Biochemist: A tyrosine on one of the target's helices meets the binder's sheet at this site. The target is a DUF664 domain-containing protein from Flavobacteriaceae, and the design is a 65-residue minibinder.

Target: MNRIISHKNYDYQIGILVCEMEISRSITYALTENLSKTDLDYNFDKHSNSIGTLLLHFAITEFKFQLNYILKRQISEEEYKKYIGGAPFMMHKRMVHGNDLEYYINDLKKIRKHTLHELKSLNDEWLFKDVATPLGENTGNHYYMLRHLIDDEIRHQGQIKLILKRLHSDKYNFN

Starting binder: MEEQKKKALEAAKEFLAKKGVTEIELLSVDYKSGFFFVYFKNAKGQLIQIIVNEEYEADAVNDIH

The predicted pose of the binder on its target:
Amino acid sequence: MNRIISHKNYDYQIGILVCEMEISRSITYALTENLSKTDLDYNFDKHSNSIGTLLLHFAITEFKFQLNYILKRQISEEEYKKYIGGAPFMMHKRMVHGNDLEYYINDLKKIRKHTLHELKSLNDEWLFKDVATPLGENTGNHYYMLRHLIDDEIRHQGQIKLILKRLHSDKYNFN
Amino acid sequence: MEEQKKKALEAAKEFLAKKGVTEIELLSVDYKSGFFFVYFKNAKGQLIQIIVNEEYEADAVNDIH
């Protein structure tokens, strides 16, 4: 899909962002298609993240968006335990391993379904309102926060491509 | 455990101080499943949740990266 159009069933500006969210996510799905558990756990050096860790990072990043700007609540222990390996301050601990592709993709789809459901009840006026959190005010508006969610995934897609290139090189050279 | 909770509290305060958030009231420090959940109330009465690991590194759900 090479057109940005306002997605039906949303207010105009929100619908454009939903279209962009769908396009970005489709690239993630294409990049990770048919990856094995071993592929998802691969690290090419001591500083790199695995693809599985990055997928969990996408999940918690979107969940944080829901908690902060839609649900307006704190994360529970059970919720945090599920996603902790994708949290930025924990990603280097390499807690994430041993899961197949469906584990990550099903979780991403569940979270996205909830995000898209909630966006249907919001309007463009909400999109341009400034955000405030207990940590500070005026860090941006909801448009910026939703755009940041999209941009974070796009930036990490570059990392996934690099990991895939390294993974392919190692498999070829081993044989 | 009381010493570990004190360390977690200090890490949470340091995290907030780096963000310029210093007018805070401690509500609780809970340890659950390998993490400290540190709760404060800010000057506006809003709840702050800081999560601290066993290496005393801190994060907040509200912090964007």

Structural biologist: That is the target's Tyr80. All structures and outcomes here are computed by a prediction model, not measured. Each candidate is compared with the template, the best design so far.

Biochemist: Does V61E/D63Y make the binder bind better?

Structural biologist: No, predicted binding is worse. In the binder's terminal loop, Val61 lies against the target's Lys64, Leu67 and Ile75. With glutamate there, it meets the target's Pro88 instead as the binder shifts, while Tyr63 makes only glancing contact. Either substitution could be responsible.

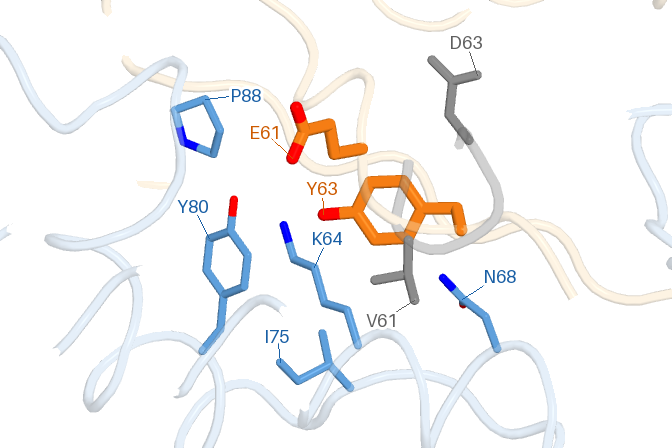
V61E/D63Y near the target's Lys64, Ile75 and Pro88, with the old binder laid onto the new pose (old side chains gray, new orange, target residues blue). In every panel, a dashed line is a polar contact in that particular model; the description keeps to bonds found in a majority of the models.

Biochemist: Is the F37W/V61T variant a stronger binder?

Structural biologist: Yes, it is predicted to be stronger and becomes the template. On the binder's second strand, Trp37 offers the target's Glu77 and Tyr80 a broader ring. Thr61 keeps valine's backbone hydrogen bond to the target's Asn68 and also touches Tyr80. The credit can't be divided.

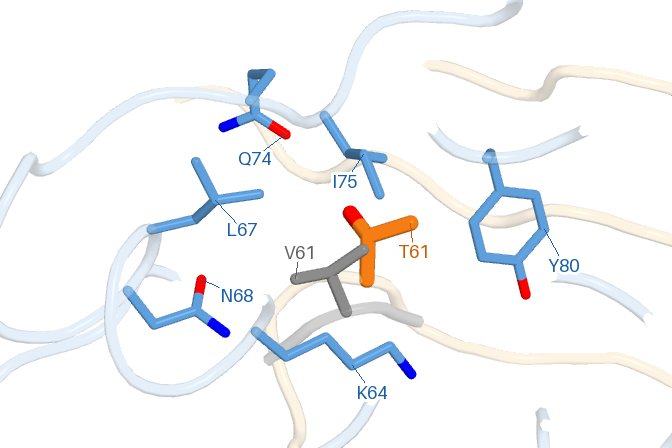
V61T beside the target's Asn68, Ile75 and Tyr80.

Biochemist: Does I64L/H65D weaken or strengthen binding?

Structural biologist: Neither; the prediction is steady, so the template stays. At the binder's tip, leucine covers much the same helical surface as isoleucine, and Asp65 hydrogen-bonds to the target's His148, which histidine rested against.

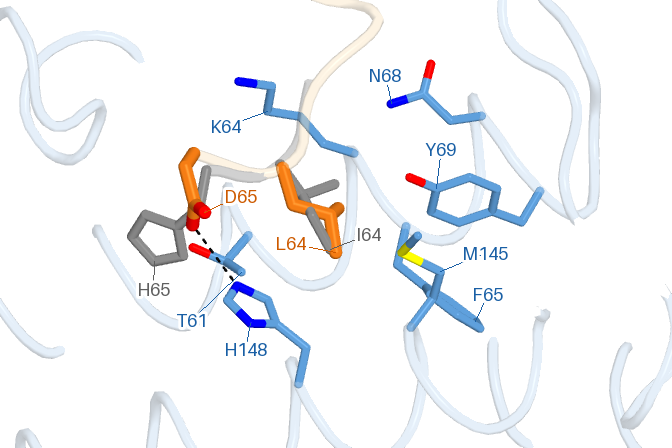
I64L/H65D by the target's Phe65, Tyr69 and His148.

Biochemist: True or false: with Y39R, the binder no longer binds as well as the template.

Structural biologist: False; it is predicted to bind better, and Arg39 is carried forward. Tyrosine on the second strand only grazes the target's Glu77. The long, positive arginine forms a salt bridge with it, which probably explains the gain.

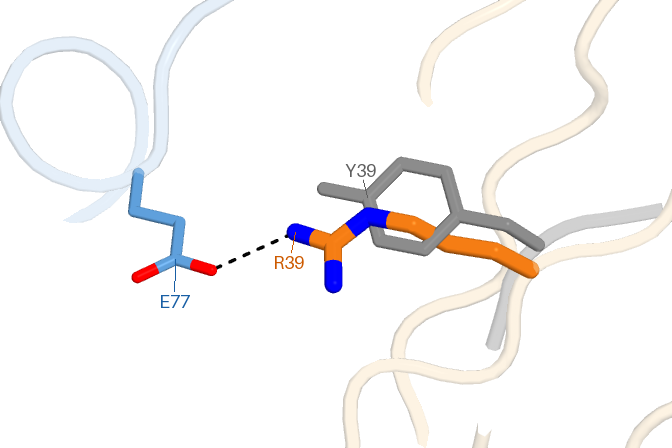
Y39R beside the target's Glu77.

Biochemist: Does W37Y/N62S improve binding?

Structural biologist: No, modelled binding drops. The binder's Tyr37 loses tryptophan's contact with the target's Tyr80. In the loop, the short Ser62 gives up asparagine's hydrogen bond to the target's Gln74 and its packing on Pro134 and Leu135. Both losses may matter.

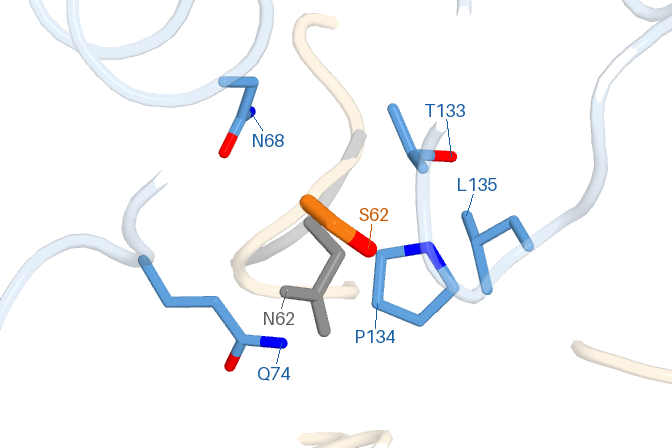
N62S near the target's Gln74, Pro134 and Leu135.

Biochemist: Is K32F a stronger binder?

Structural biologist: No, it is expected to bind about as well, and isn't kept. On the first strand, lysine's salt bridge to the target's Glu77 gives way to packing by the ring. That bridge seems dispensable, perhaps because the binder's Arg39 also pairs with Glu77.

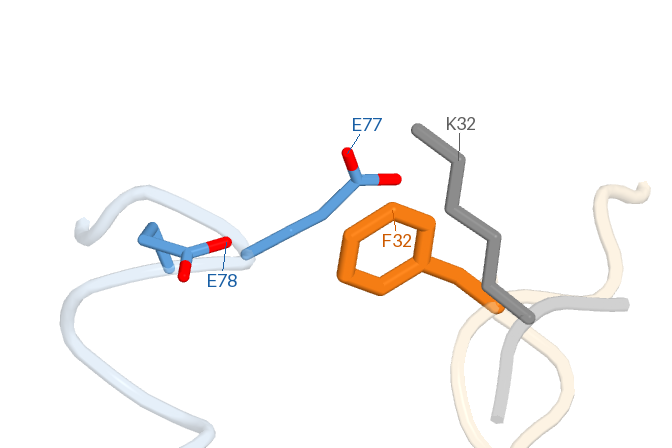
K32F near the target's Glu77 and Glu78.

Biochemist: Does T61Y weaken or strengthen binding?

Structural biologist: It weakens predicted binding greatly. The binder's Tyr61 keeps the backbone bond to the target's Asn68 but touches Lys64 in place of Tyr80, and the binder's Arg39 loses its salt bridge. I infer that the ring is too bulky here and disturbs the wider interface.

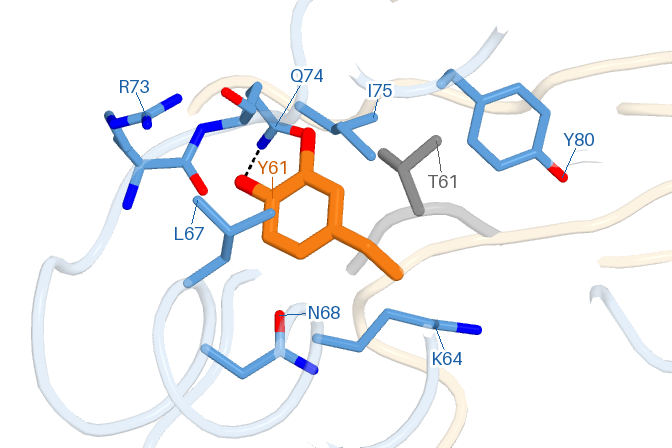
T61Y among the target's Lys64, Asn68, Ile75 and Tyr80.

Biochemist: True or false: D63I binds less well than the template.

Structural biologist: True, far less well in the prediction. The binder's Asp63 touches the target's Leu135 and makes a backbone hydrogen bond to Lys64. Isoleucine adds contact with the target's Pro134 but loses that bond. A branched, nonpolar residue may unsettle this loop.

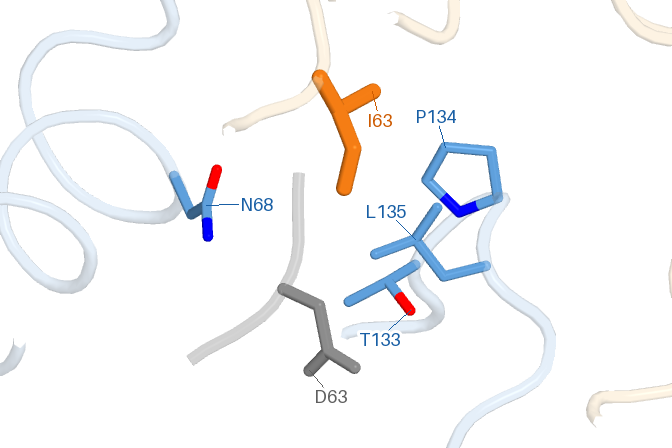
D63I near the target's Pro134 and Leu135, with the old binder laid onto the new pose.

Biochemist: Does E55D help binding?

Structural biologist: No, computed binding stays about the same, and so does the template. Either acid in this binder loop reaches the target's flexible Lys93 for a salt bridge, so length seems unimportant.

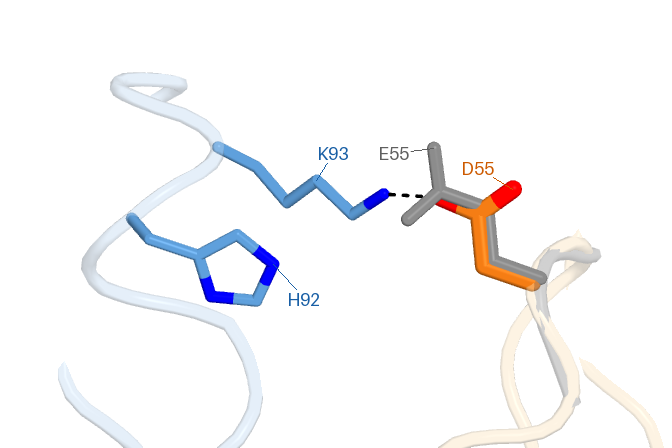
E55D near the target's His92 and Lys93.

Biochemist: Is N42D a stronger binder?

Structural biologist: No, it is predicted to be weaker. Asn42, on the binder's second strand, hydrogen-bonds to the backbone of the target's Pro134. Proline's backbone offers only a carbonyl, which needs a donor. Aspartate can't supply one and hardly makes contact.

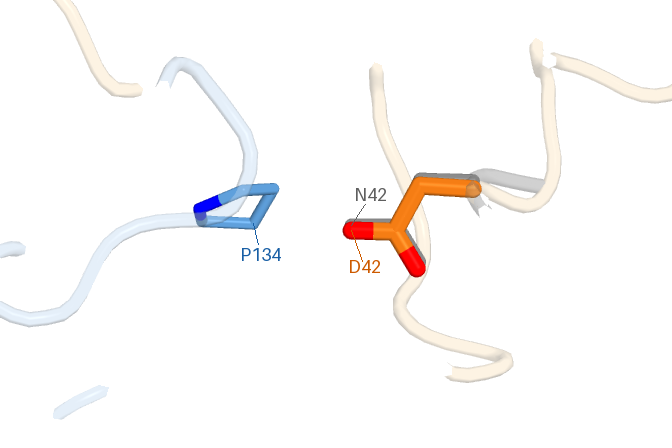
N42D beside the target's Pro134.

Biochemist: Does N42D/D59L weaken or strengthen binding?

Structural biologist: It weakens predicted binding severely, leaving no reliable bound arrangement to inspect. In the template, Asp59 on the fourth strand forms a salt bridge with the target's Lys64 and a hydrogen bond with Tyr80. Leucine can make neither. Since N42D alone costs less, D59L probably adds damage.

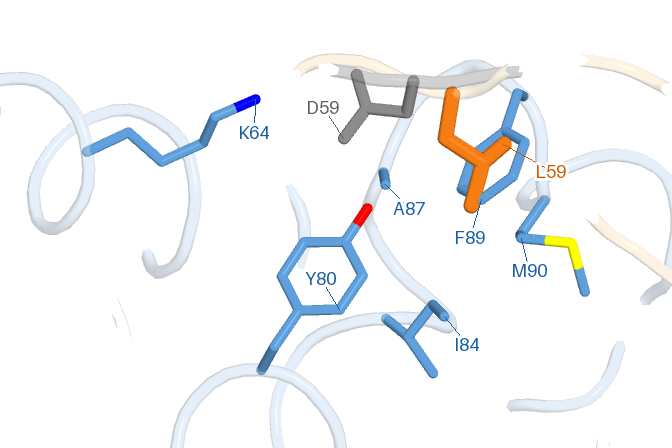
D59L near the target's Lys64, Tyr80 and Phe89, with the variant laid onto the earlier design's pose.

Biochemist: True or false: I64N binds less well than the template.

Structural biologist: False; it is expected to bind about as well, and isn't adopted. Asparagine gives up isoleucine's packing on the target's Phe65 and His148 but hydrogen-bonds to the target's Asn68 and Thr61 backbone. The exchange appears roughly even.

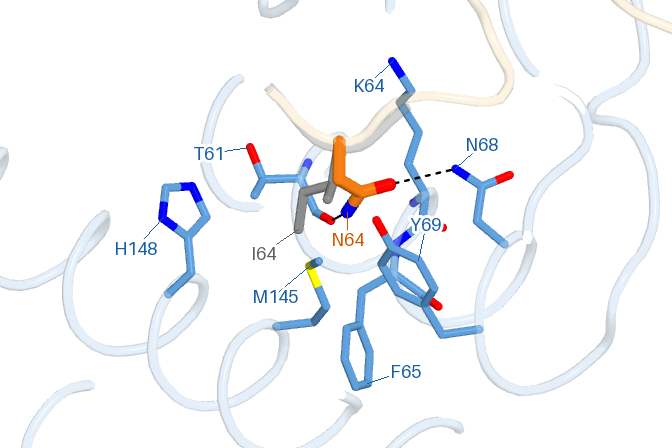
I64N near the target's Thr61, Phe65, Asn68 and His148.

Biochemist: Does I51V make it bind better?

Structural biologist: Yes, predicted binding rises, and this becomes the template. On the third strand, both residues sit against the target's Tyr80 and Phe89, so the contacts don't explain the gain. One carbon fewer may fit more comfortably.

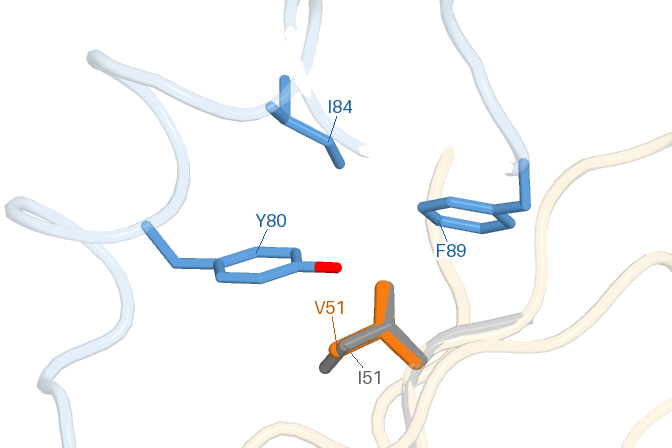
I51V by the target's Tyr80, Ile84 and Phe89.

Biochemist: Is W37E a stronger binder?

Structural biologist: No, weaker in the model. Glutamate loses the ring's contact with the target's Tyr80 and puts negative charge beside Glu77, which likely repels it. The binder's Arg39 also loses its salt bridge.

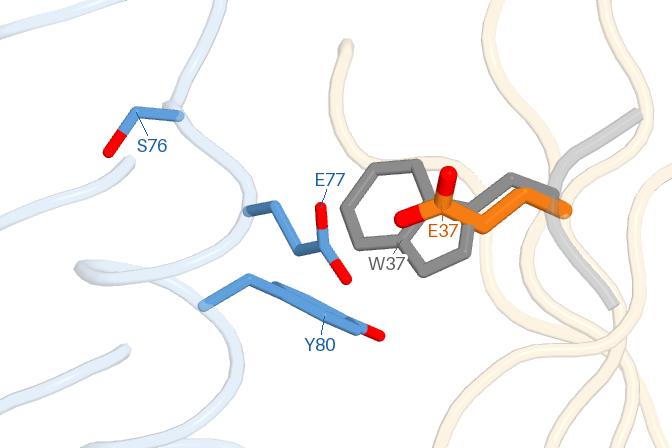
W37E near the target's Glu77 and Tyr80.

Biochemist: Does I48K weaken or strengthen binding?

Structural biologist: It is predicted to weaken it. Ile48, on the binder's third strand, covers the target's Pro134 and Leu135. Lysine still touches Leu135 and takes over the Pro134 backbone bond from the binder's Asn42. That seems a poor trade for nonpolar packing on the proline.

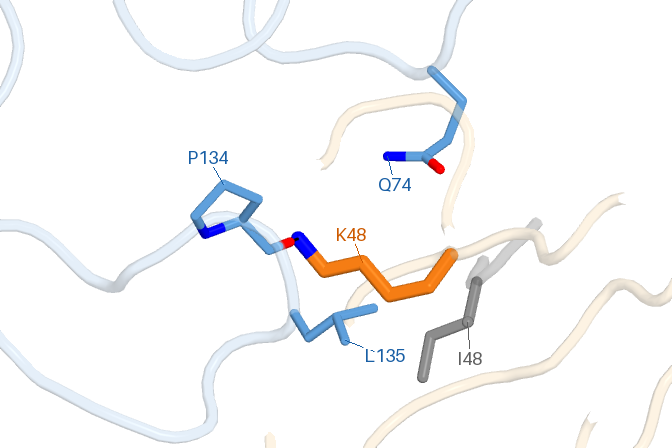
I48K by the target's Gln74, Pro134 and Leu135.

Biochemist: True or false: W37M binds less well than the template.

Structural biologist: True, as predicted by the model. Methionine touches the target's Glu77 but misses Tyr80, as tyrosine and glutamate do at this position. Contact with that ring is probably part of tryptophan's value.

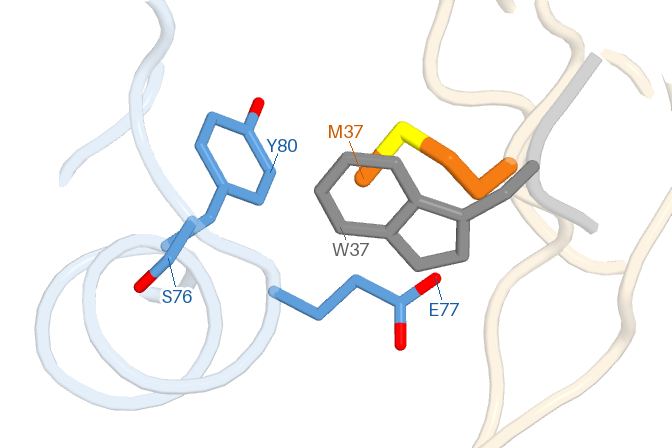
W37M near the target's Glu77 and Tyr80.

Biochemist: Does F35Y improve binding?

Structural biologist: No, predicted binding is about level, so phenylalanine stays. Either ring on the second strand rests on the target's Ile84 and Met90, and the added hydroxyl finds no hydrogen-bond partner on the target.

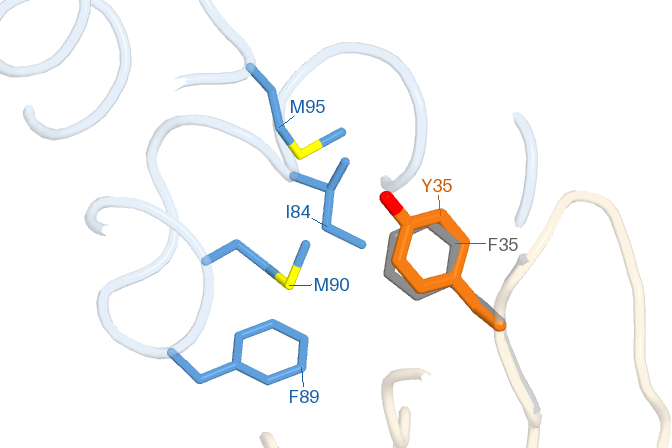
F35Y by the target's Ile84 and Met90.

Biochemist: Is E57M a stronger binder?

Structural biologist: No, it is computed to bind about as well, and isn't kept. Glutamate on the fourth strand hydrogen-bonds to the target's His92 and pairs with Lys93. Methionine instead lies against Phe89 and His92, while the binder's Glu55 picks up a bond to His92, perhaps compensating.

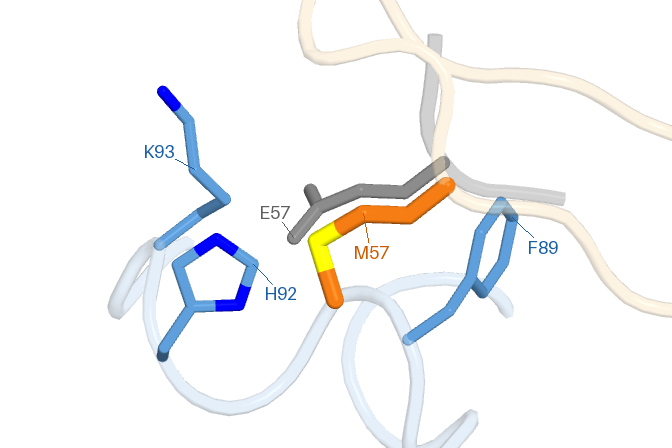
E57M near the target's Phe89, His92 and Lys93.

Biochemist: Does N42W weaken or strengthen binding?

Structural biologist: It weakens predicted binding sharply. Like aspartate, tryptophan loses the bond to the target's Pro134 backbone and scarcely touches that residue. Its ring has a donor, but presumably is too large and rigid to position it.

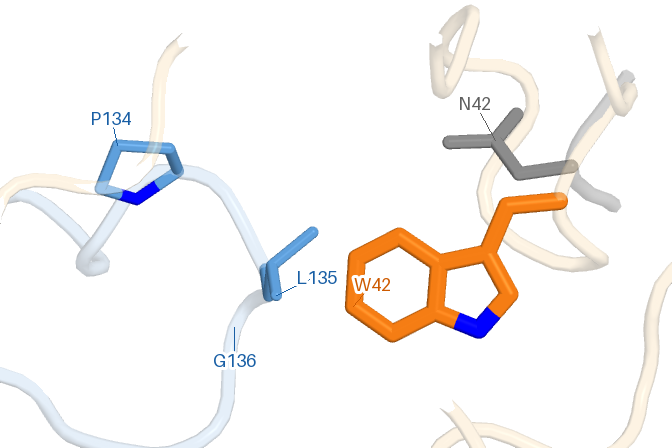
N42W near the target's Pro134, Leu135 and Gly136.

Biochemist: Which design is best overall?

Structural biologist: The one carrying F37W/Y39R/I51V/V61T. It is predicted to bind far better than the start, with a confidently modelled interface.

Final binder: MEEQKKKALEAAKEFLAKKGVTEIELLSVDYKSGFFWVRFKNAKGQLIQIVVNEEYEADATNDIH

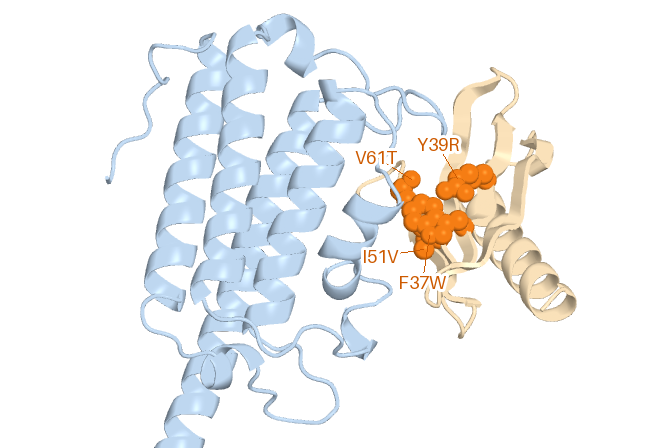
The final complex, with the target pale blue, the binder pale orange and side chains that differ from the start as orange spheres.

Biochemist: What does this target want from a binder?

Structural biologist: Around the target's Tyr80, the predictions favor tryptophan at binder position 37, valine at 51 and a compact residue such as threonine at 61. They favor arginine at 39 for the target's Glu77, and probably aspartate at 59 for its Lys64 and Tyr80. Along the target's Pro134 and Leu135, they favor a small hydrogen-bond donor at binder position 42, a nonpolar side chain at 48 and aspartate over isoleucine at 63.

Binder positions 32, 35, 55, 57, 64 and 65 tolerate the substitutions tried. The predictions argue against an acid at 37 or 42, a large ring at 42 or 61, and lysine at 48.